The target is the cyanophage baseplate Pam3 plug gp18 domain-containing protein.

Target sequence: MRIEIDKNKIPYVFTFKSGSEIYLLRIKHFKTNDRIYVDIMDEDGEILLENEKLICGRPLGWFMLEDDNKNINNDFLNCYIVPLAQDNKEIPVTFENFCETVFLEYFEIEEDEEDVE

Starting minibinder sequence: SDARERREFDKHMRRLTRIAERLAPDDPETLAESRRLRRLRVAAFNNKDPDALHKAMLQTFFLLLKASQ

Structure prediction before any mutation:
Amino acid sequence: MRIEIDKNKIPYVFTFKSGSEIYLLRIKHFKTNDRIYVDIMDEDGEILLENEKLICGRPLGWFMLEDDNKNINNDFLNCYIVPLAQDNKEIPVTFENFCETVFLEYFEIEEDEEDVE
Amino acid sequence: SDARERREFDKHMRRLTRIAERLAPDDPETLAESRRLRRLRVAAFNNKDPDALHKAMLQTFFLLLKASQ
């Protein structure tokens, strides 16, 4: 699924819904290095992730997605949020390509079948 | 640490390939790509190669995107 972002509004905050959870995403552009950064907050505005640089193929806060040996971290995202370029290219996410050829995609994390094994 | 990071990569990539296979179970291209990515992941993990791990993760998310369309 694609997260709808208006790059002409950056920097801005919007509501992102994944399953029954509501998050706030703040999209930022740092002009000094021409990179896109994201903050993630819960629906109460508490910071879950701050200043995460968008890197193609790298989920936002990926090391926080699980907090014990095998379980989903219920105090963080219930989905992978990942920048993906068209044609599977490994390129820097810049203001020019963001929302043009590089899009922020999300994939809901299902119940953890790895715990069954 | 680097070892912890590699283990988390491995876990996430295994989950993602299973999801892609479930979304497109009768697509031989998806199944073939899933097998190739599993081999790449295992090789990158055993060689402790962070660039190869990153490339494998990127390609795995792209597989998942295609399988979900």
């Amino acid at each position: 699924m694609r997260i709808e972002i208006d790059k002409n509004k950056i920097p801005y905050v919007f509501t992102f819904k994944s399953g029954s959870e509501i998050y706030l995403l703040r999209i930022k552009h740092f002009k000094t290095n021409d990179r896109i950064y994201v903050d993630i907050m819960d629906e109460d505005g508490e910071i879950l992730l701050e200043n995460e640089k968008l890197i193609c193929g790298r989920p936002l806060g990926w090391f926080m997605l699980e907090d014990d040996n095998k379980n989903i971290n219920n105090d963080f995202l219930n989905c992978y949020i990942v920048p993906l370029a068209q044609d599977n290219k490994e390129i820097p996410v810049t203001f020019e390509n963001f929302c043009e050829t590089v899009f922020l995609e999300y994939f809901e994390i299902e119940e953890d079948e790895e715990d069954v094994e | 640490s680097d070892a912890r990071e590699r283990r988390e990569f491995d876990k996430h990539m295994r989950r993602l390939t299973r999801i892609a296979e479930r979304l497109a179970p009768d697509d031989p291209e998806t199944l073939a790509e899933s097998r190739r990515l599993r081999r790449l992941r295992v090789a990158a993990f055993n060689n402790k190669d962070p660039d190869a791990l990153h490339k494998a993760m990127l390609q795995t998310f792209f597989l998942l995107l295609k399988a979900s369309q």

Every structure and effect on binding described here is computed, not measured in an experiment.

Q: Binder F61, on helix 3, rests against target P59, Y80, V82, L84 and F107. What does F61V do?

A: The candidate underperforms in silico and is dropped. No reliable binding pose emerges, but valine is probably too short to fill this broad hydrophobic patch.

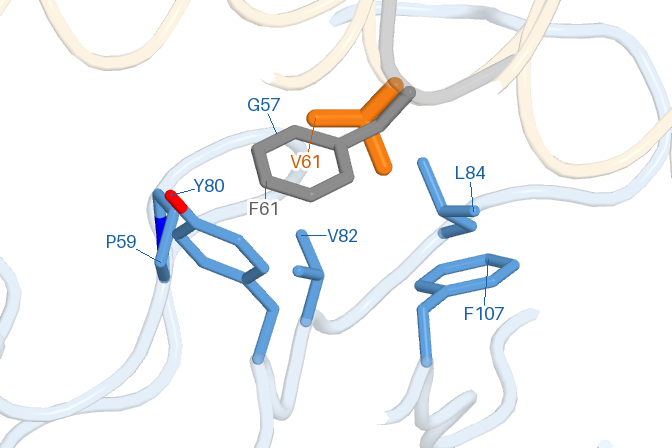
F61V beside target P59, Y80, V82, L84 and F107, with the old side chain gray, the new one orange and target residues blue. Each close-up shows one of several predicted models, with close polar atoms joined by dashes; some don't hold up in repeat predictions, and the text doesn't count them.

Q: Next door, binder F62 lies against the target loop at D87 and N88. How does F62L fare?

A: Predicted affinity holds about level, and the parent sequence stays. Leucine touches target L84 and N88, perhaps making up for the ring, while binder R22 loses its salt bridge to target E113.

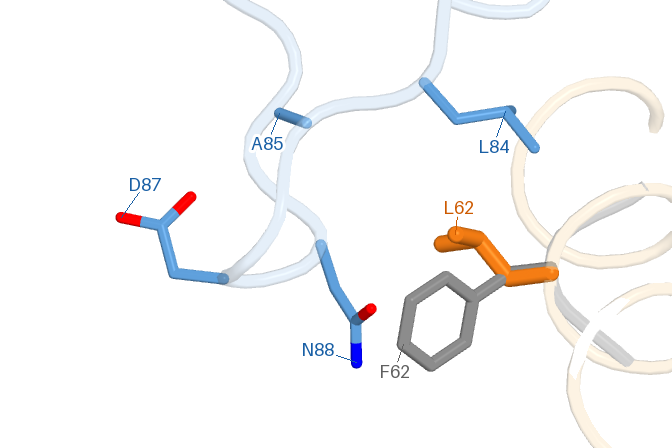
F62L near target L84, D87 and N88.

Q: What if F62A cuts that same ring back to a methyl group?

A: It ranks about the same and is not kept. Alanine still meets target N88, suggesting that the ring adds little against this polar loop.

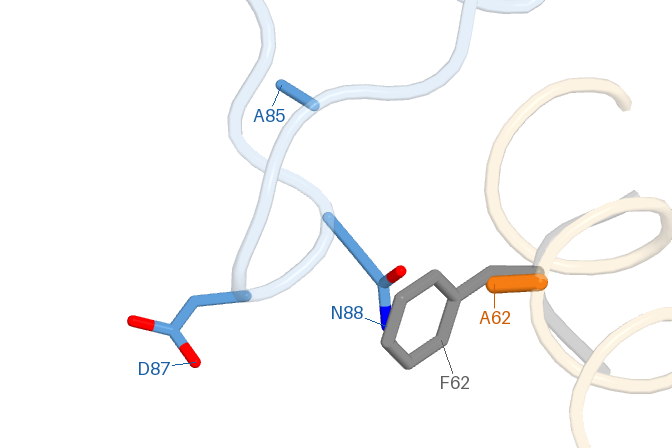
F62A near target A85, D87 and N88.

Q: Binder R15, on helix 1, bonds with target E66 and Y80. On helix 3, K55 grazes target E90, and L58 covers target C56, G57 and E90. What comes of combining R15K, K55Y and L58V?

A: The combination is predicted to impair binding and is discarded. There is no dependable pose to inspect. Shorter side chains at 15 and 58 may lose contacts, but no single change can be blamed.

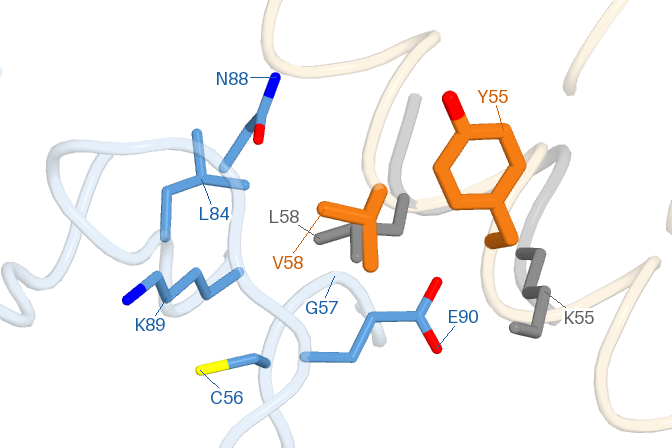
L58V and K55Y near target C56, G57 and E90.

Q: Binder I19, on helix 1, makes no consistent contact with the target. What happens with I19E?

A: Predicted affinity increases, and this becomes the parent sequence. The contacts do not explain why: the glutamate sits near the like charge of target E110, and binder R22 loses its salt bridge. Binder M13 also replaces E5 and F9 against target W62.

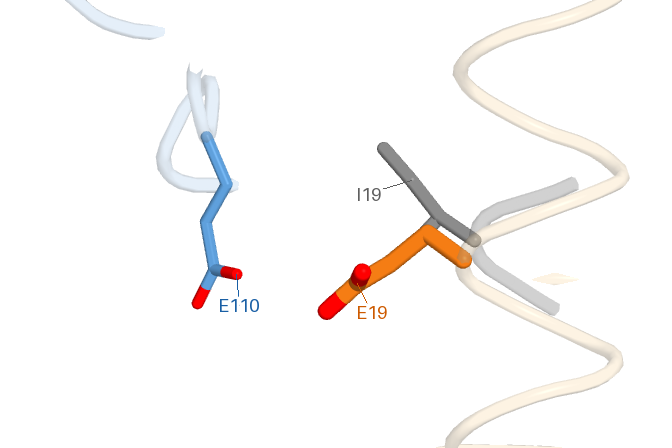
I19E near target E110.

Q: Binder R18, on helix 1, forms a salt bridge with target E114. On helix 3, M57 touches target P59 and W62, and F62 meets target Q86, D87 and N88. How do R18E, M57N and F62N fare together?

A: The candidate ranks far worse and is set aside, with no trustworthy pose. Reversing a charge beside an acidic residue and making a hydrophobic contact polar could both hurt, though their effects cannot be separated here.

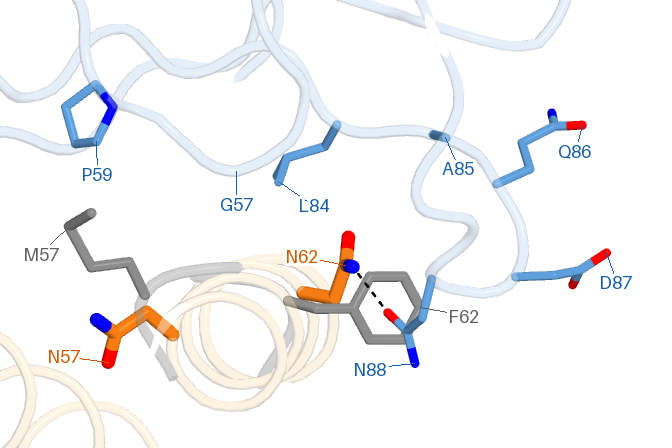
F62N and M57N near target P59, Q86, D87 and N88.

Q: Binder L65, on helix 3, sits against target L84, E105 and F107. What does L65Q do?

A: It is predicted to diminish binding, so leucine stays. Glutamine keeps the target L84 and F107 contacts and hydrogen-bonds to E105, but that bond probably does not repay placing an amide against hydrophobic neighbours.

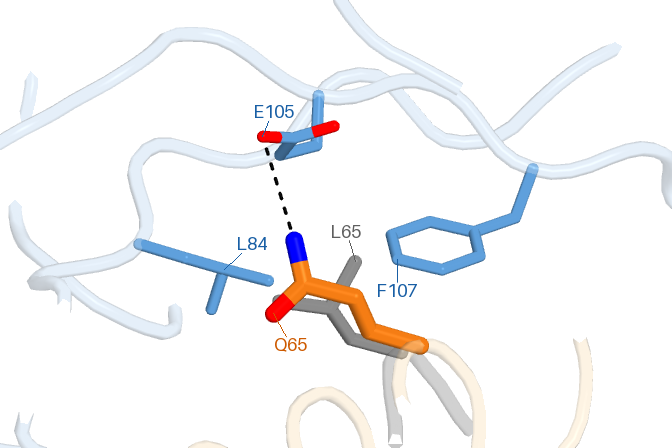
L65Q near target L84, E105 and F107.

Q: What about F62K, where the binder's ring meets target Q86, D87 and N88?

A: This ranks worse than the parent sequence, which stands. Lysine touches target L84 and hydrogen-bonds to N88 and the A85 backbone, while binder K11 loses its salt bridge to target D115. Stripping water from the new charge may cost more than those bonds return.

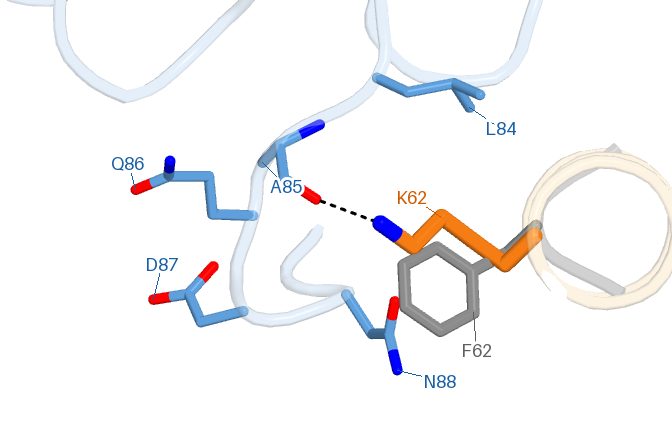
F62K near target L84, A85 and N88.

Q: And F62Y, which adds a hydroxyl to the ring facing that loop?

A: Predicted affinity decreases, and the change is dropped. Tyrosine retains only target N88, and the bridge from binder K11 to target D115 again disappears. The site may have trouble accommodating long side chains with polar tips.

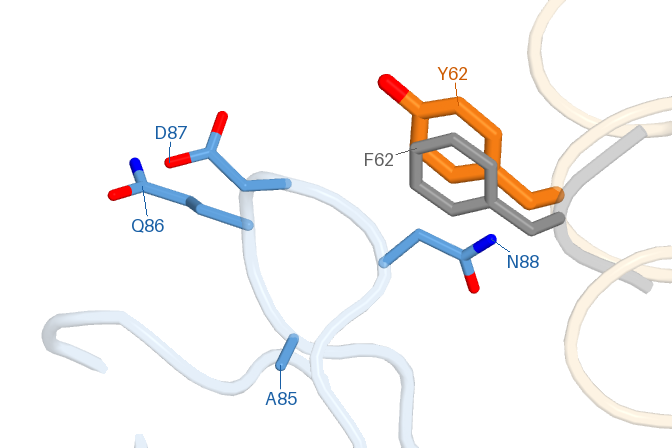
F62Y near target Q86, D87 and N88.

Q: Binder F61 now touches target W62 as well as P59, Y80, V82, L84 and F107. How does F61L compare?

A: It underperforms in silico, so phenylalanine remains. Leucine reaches much of the patch and adds target G57, but misses W62 and Y80. As with valine, a smaller aliphatic group seems unable to replace the aromatic ring.

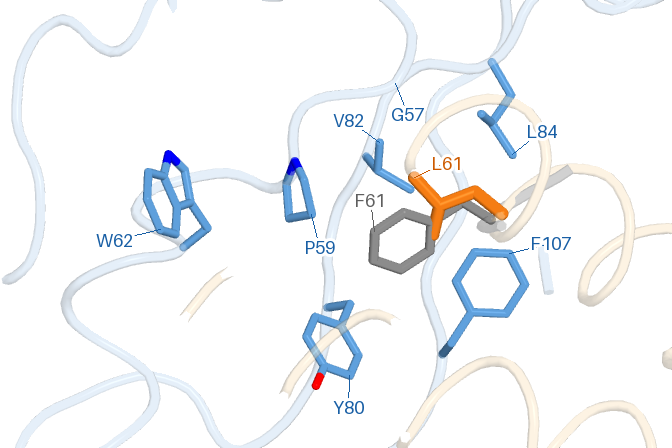
F61L near target P59, W62, Y80 and F107.

Q: Binder E5, early in helix 1, has no stable target contact in the parent sequence. What follows from E5K?

A: The change is predicted to boost binding greatly and is carried forward. Lysine forms a salt bridge with target D68 and hydrogen-bonds to the backbone of target M64 and D67. A positive charge likely suits this acidic loop. Nearby, binder R4 trades target D68 for N71, and further along, binder E19 gains target I109.

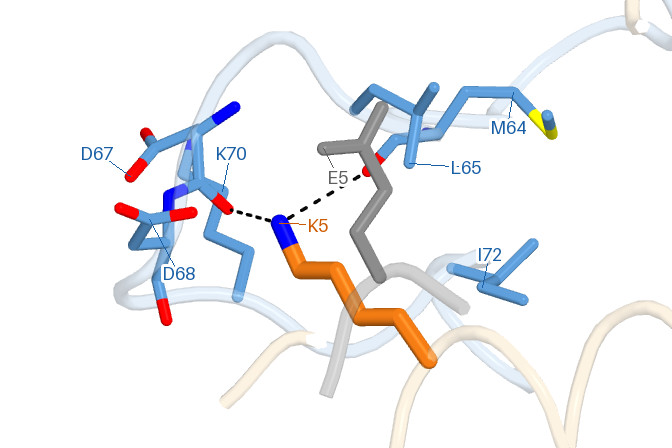
E5K near target M64, D67 and D68.

Q: Binder L64, on helix 3, leans on target F107. What does L64K do?

A: The candidate ranks worse and is not kept. Lysine still reaches target F107, but a charged side chain is probably a poorer partner for that hydrophobic surface. Binder K5 also loses some of its loop contacts.

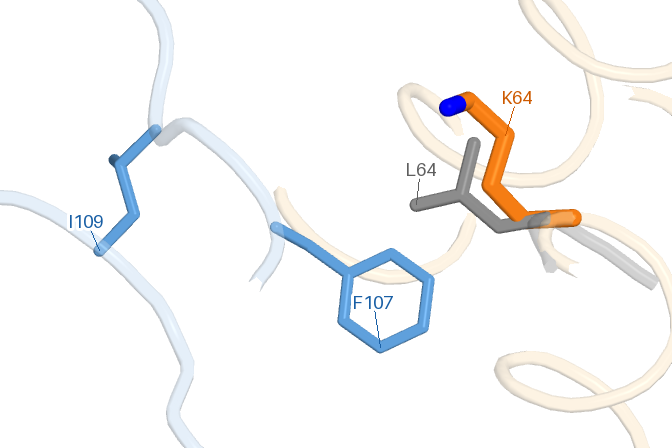
L64K near target F107 and I109.

Q: Binder R15 now hydrogen-bonds to target Y80 and lies along it and I109. How does R15H fare?

A: Predicted affinity decreases sharply, so arginine stays. Histidine contacts target E110 instead, bonding to its backbone. It likely lacks the reach and dependable positive charge that arginine brings to these acidic surroundings.

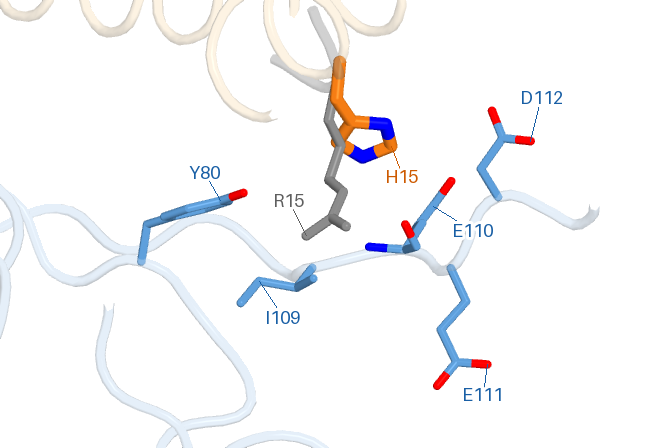
R15H near target Y80, I109 and E110.

Q: Binder F62 still rests on target Q86, D87 and N88. What does F62N do alone?

A: Predicted binding is essentially unchanged, and the parent sequence stands. Asparagine touches only target N88, again suggesting that the ring is dispensable.

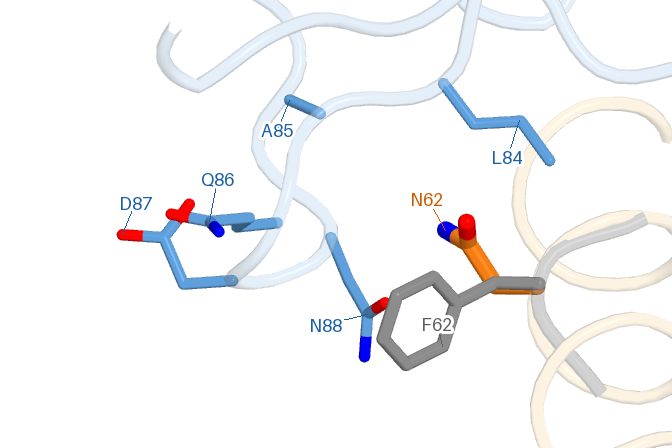
F62N near target Q86, D87 and N88.

Q: On helix 1, binder T17 has no lasting target contact, while E19 touches target I109. What if T17S and E19I accompany F62N at the target's N88 loop?

A: The candidate outperforms the parent sequence in silico and replaces it. S17 makes no steady contact, N62 touches target N88, and the restored I19 settles on target Y80 and F107. Binder K11 and R15 gain salt bridges to target D75, while binder K5 loosens its hold.

Since F62N alone is neutral, hydrophobic packing by I19 is a plausible cause, though it is not isolated from T17S. The opposite change helped earlier, so the preference at 19 may depend on the rest of the binder.

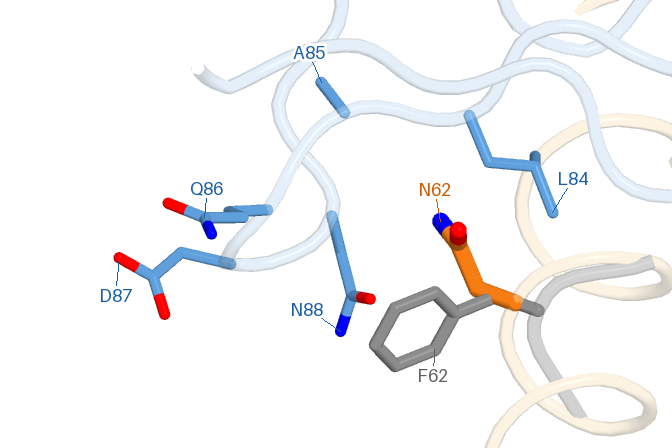
F62N, one of this candidate's changes, near target Q86, D87 and N88.

Q: Binder K5 now only brushes target L65 and D67. What happens with K5D?

A: It is predicted to impair binding severely and is rejected. The binder shifts, leaving aspartate just grazing target W62, and binder K11 and R15 switch from target D75 to E66. Repulsion from the acidic loop is a likely cause, since charge can matter without close contact.

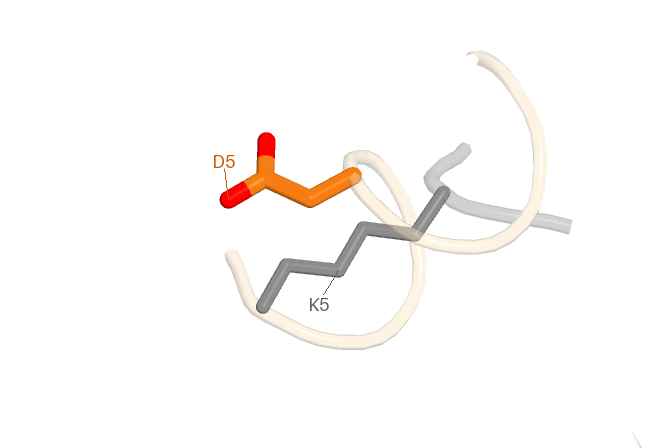
K5D, with the old binder laid onto the new pose and no target residue close enough to draw.

The best design carries E5K, T17S and F62N, with position 19 back to isoleucine. It ranks far better than the start, and its interface is predicted with confidence.

Final sequence: SDARKRREFDKHMRRLSRIAERLAPDDPETLAESRRLRRLRVAAFNNKDPDALHKAMLQTFNLLLKASQ

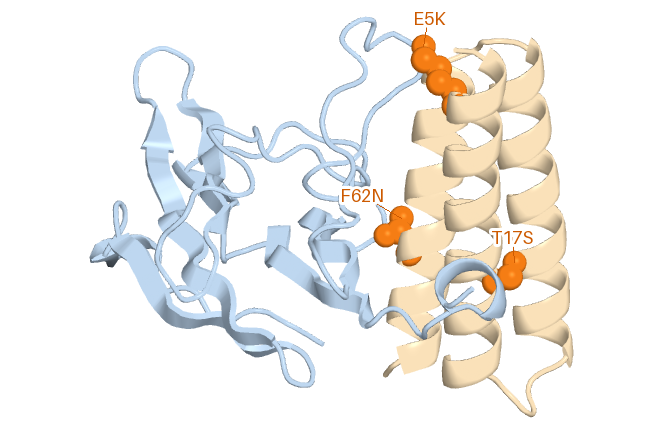
The whole final complex, with the target pale blue, the binder pale orange and side chains that differ from the start as orange spheres.

The predictions favor a hydrophobic face on binder helix 3. Position 61 wants phenylalanine, spanning target P59, Y80, V82, L84 and F107, with leucines at binder 64 and 65 alongside. Smaller aliphatic residues at 61, lysine at 64 and glutamine at 65 are best avoided. Binder position 62 accepts phenylalanine, leucine, alanine or asparagine, but fares worse with lysine or tyrosine.

On helix 1, the predictions favor positive charge facing the target's acidic loops: lysine rather than an acid at 5, and arginine rather than histidine at 15. In the final model, binder K11, R18 and R22 add salt bridges, while binder H12, L16 and I19 gather around target Y80, though their separate contributions there remain untested.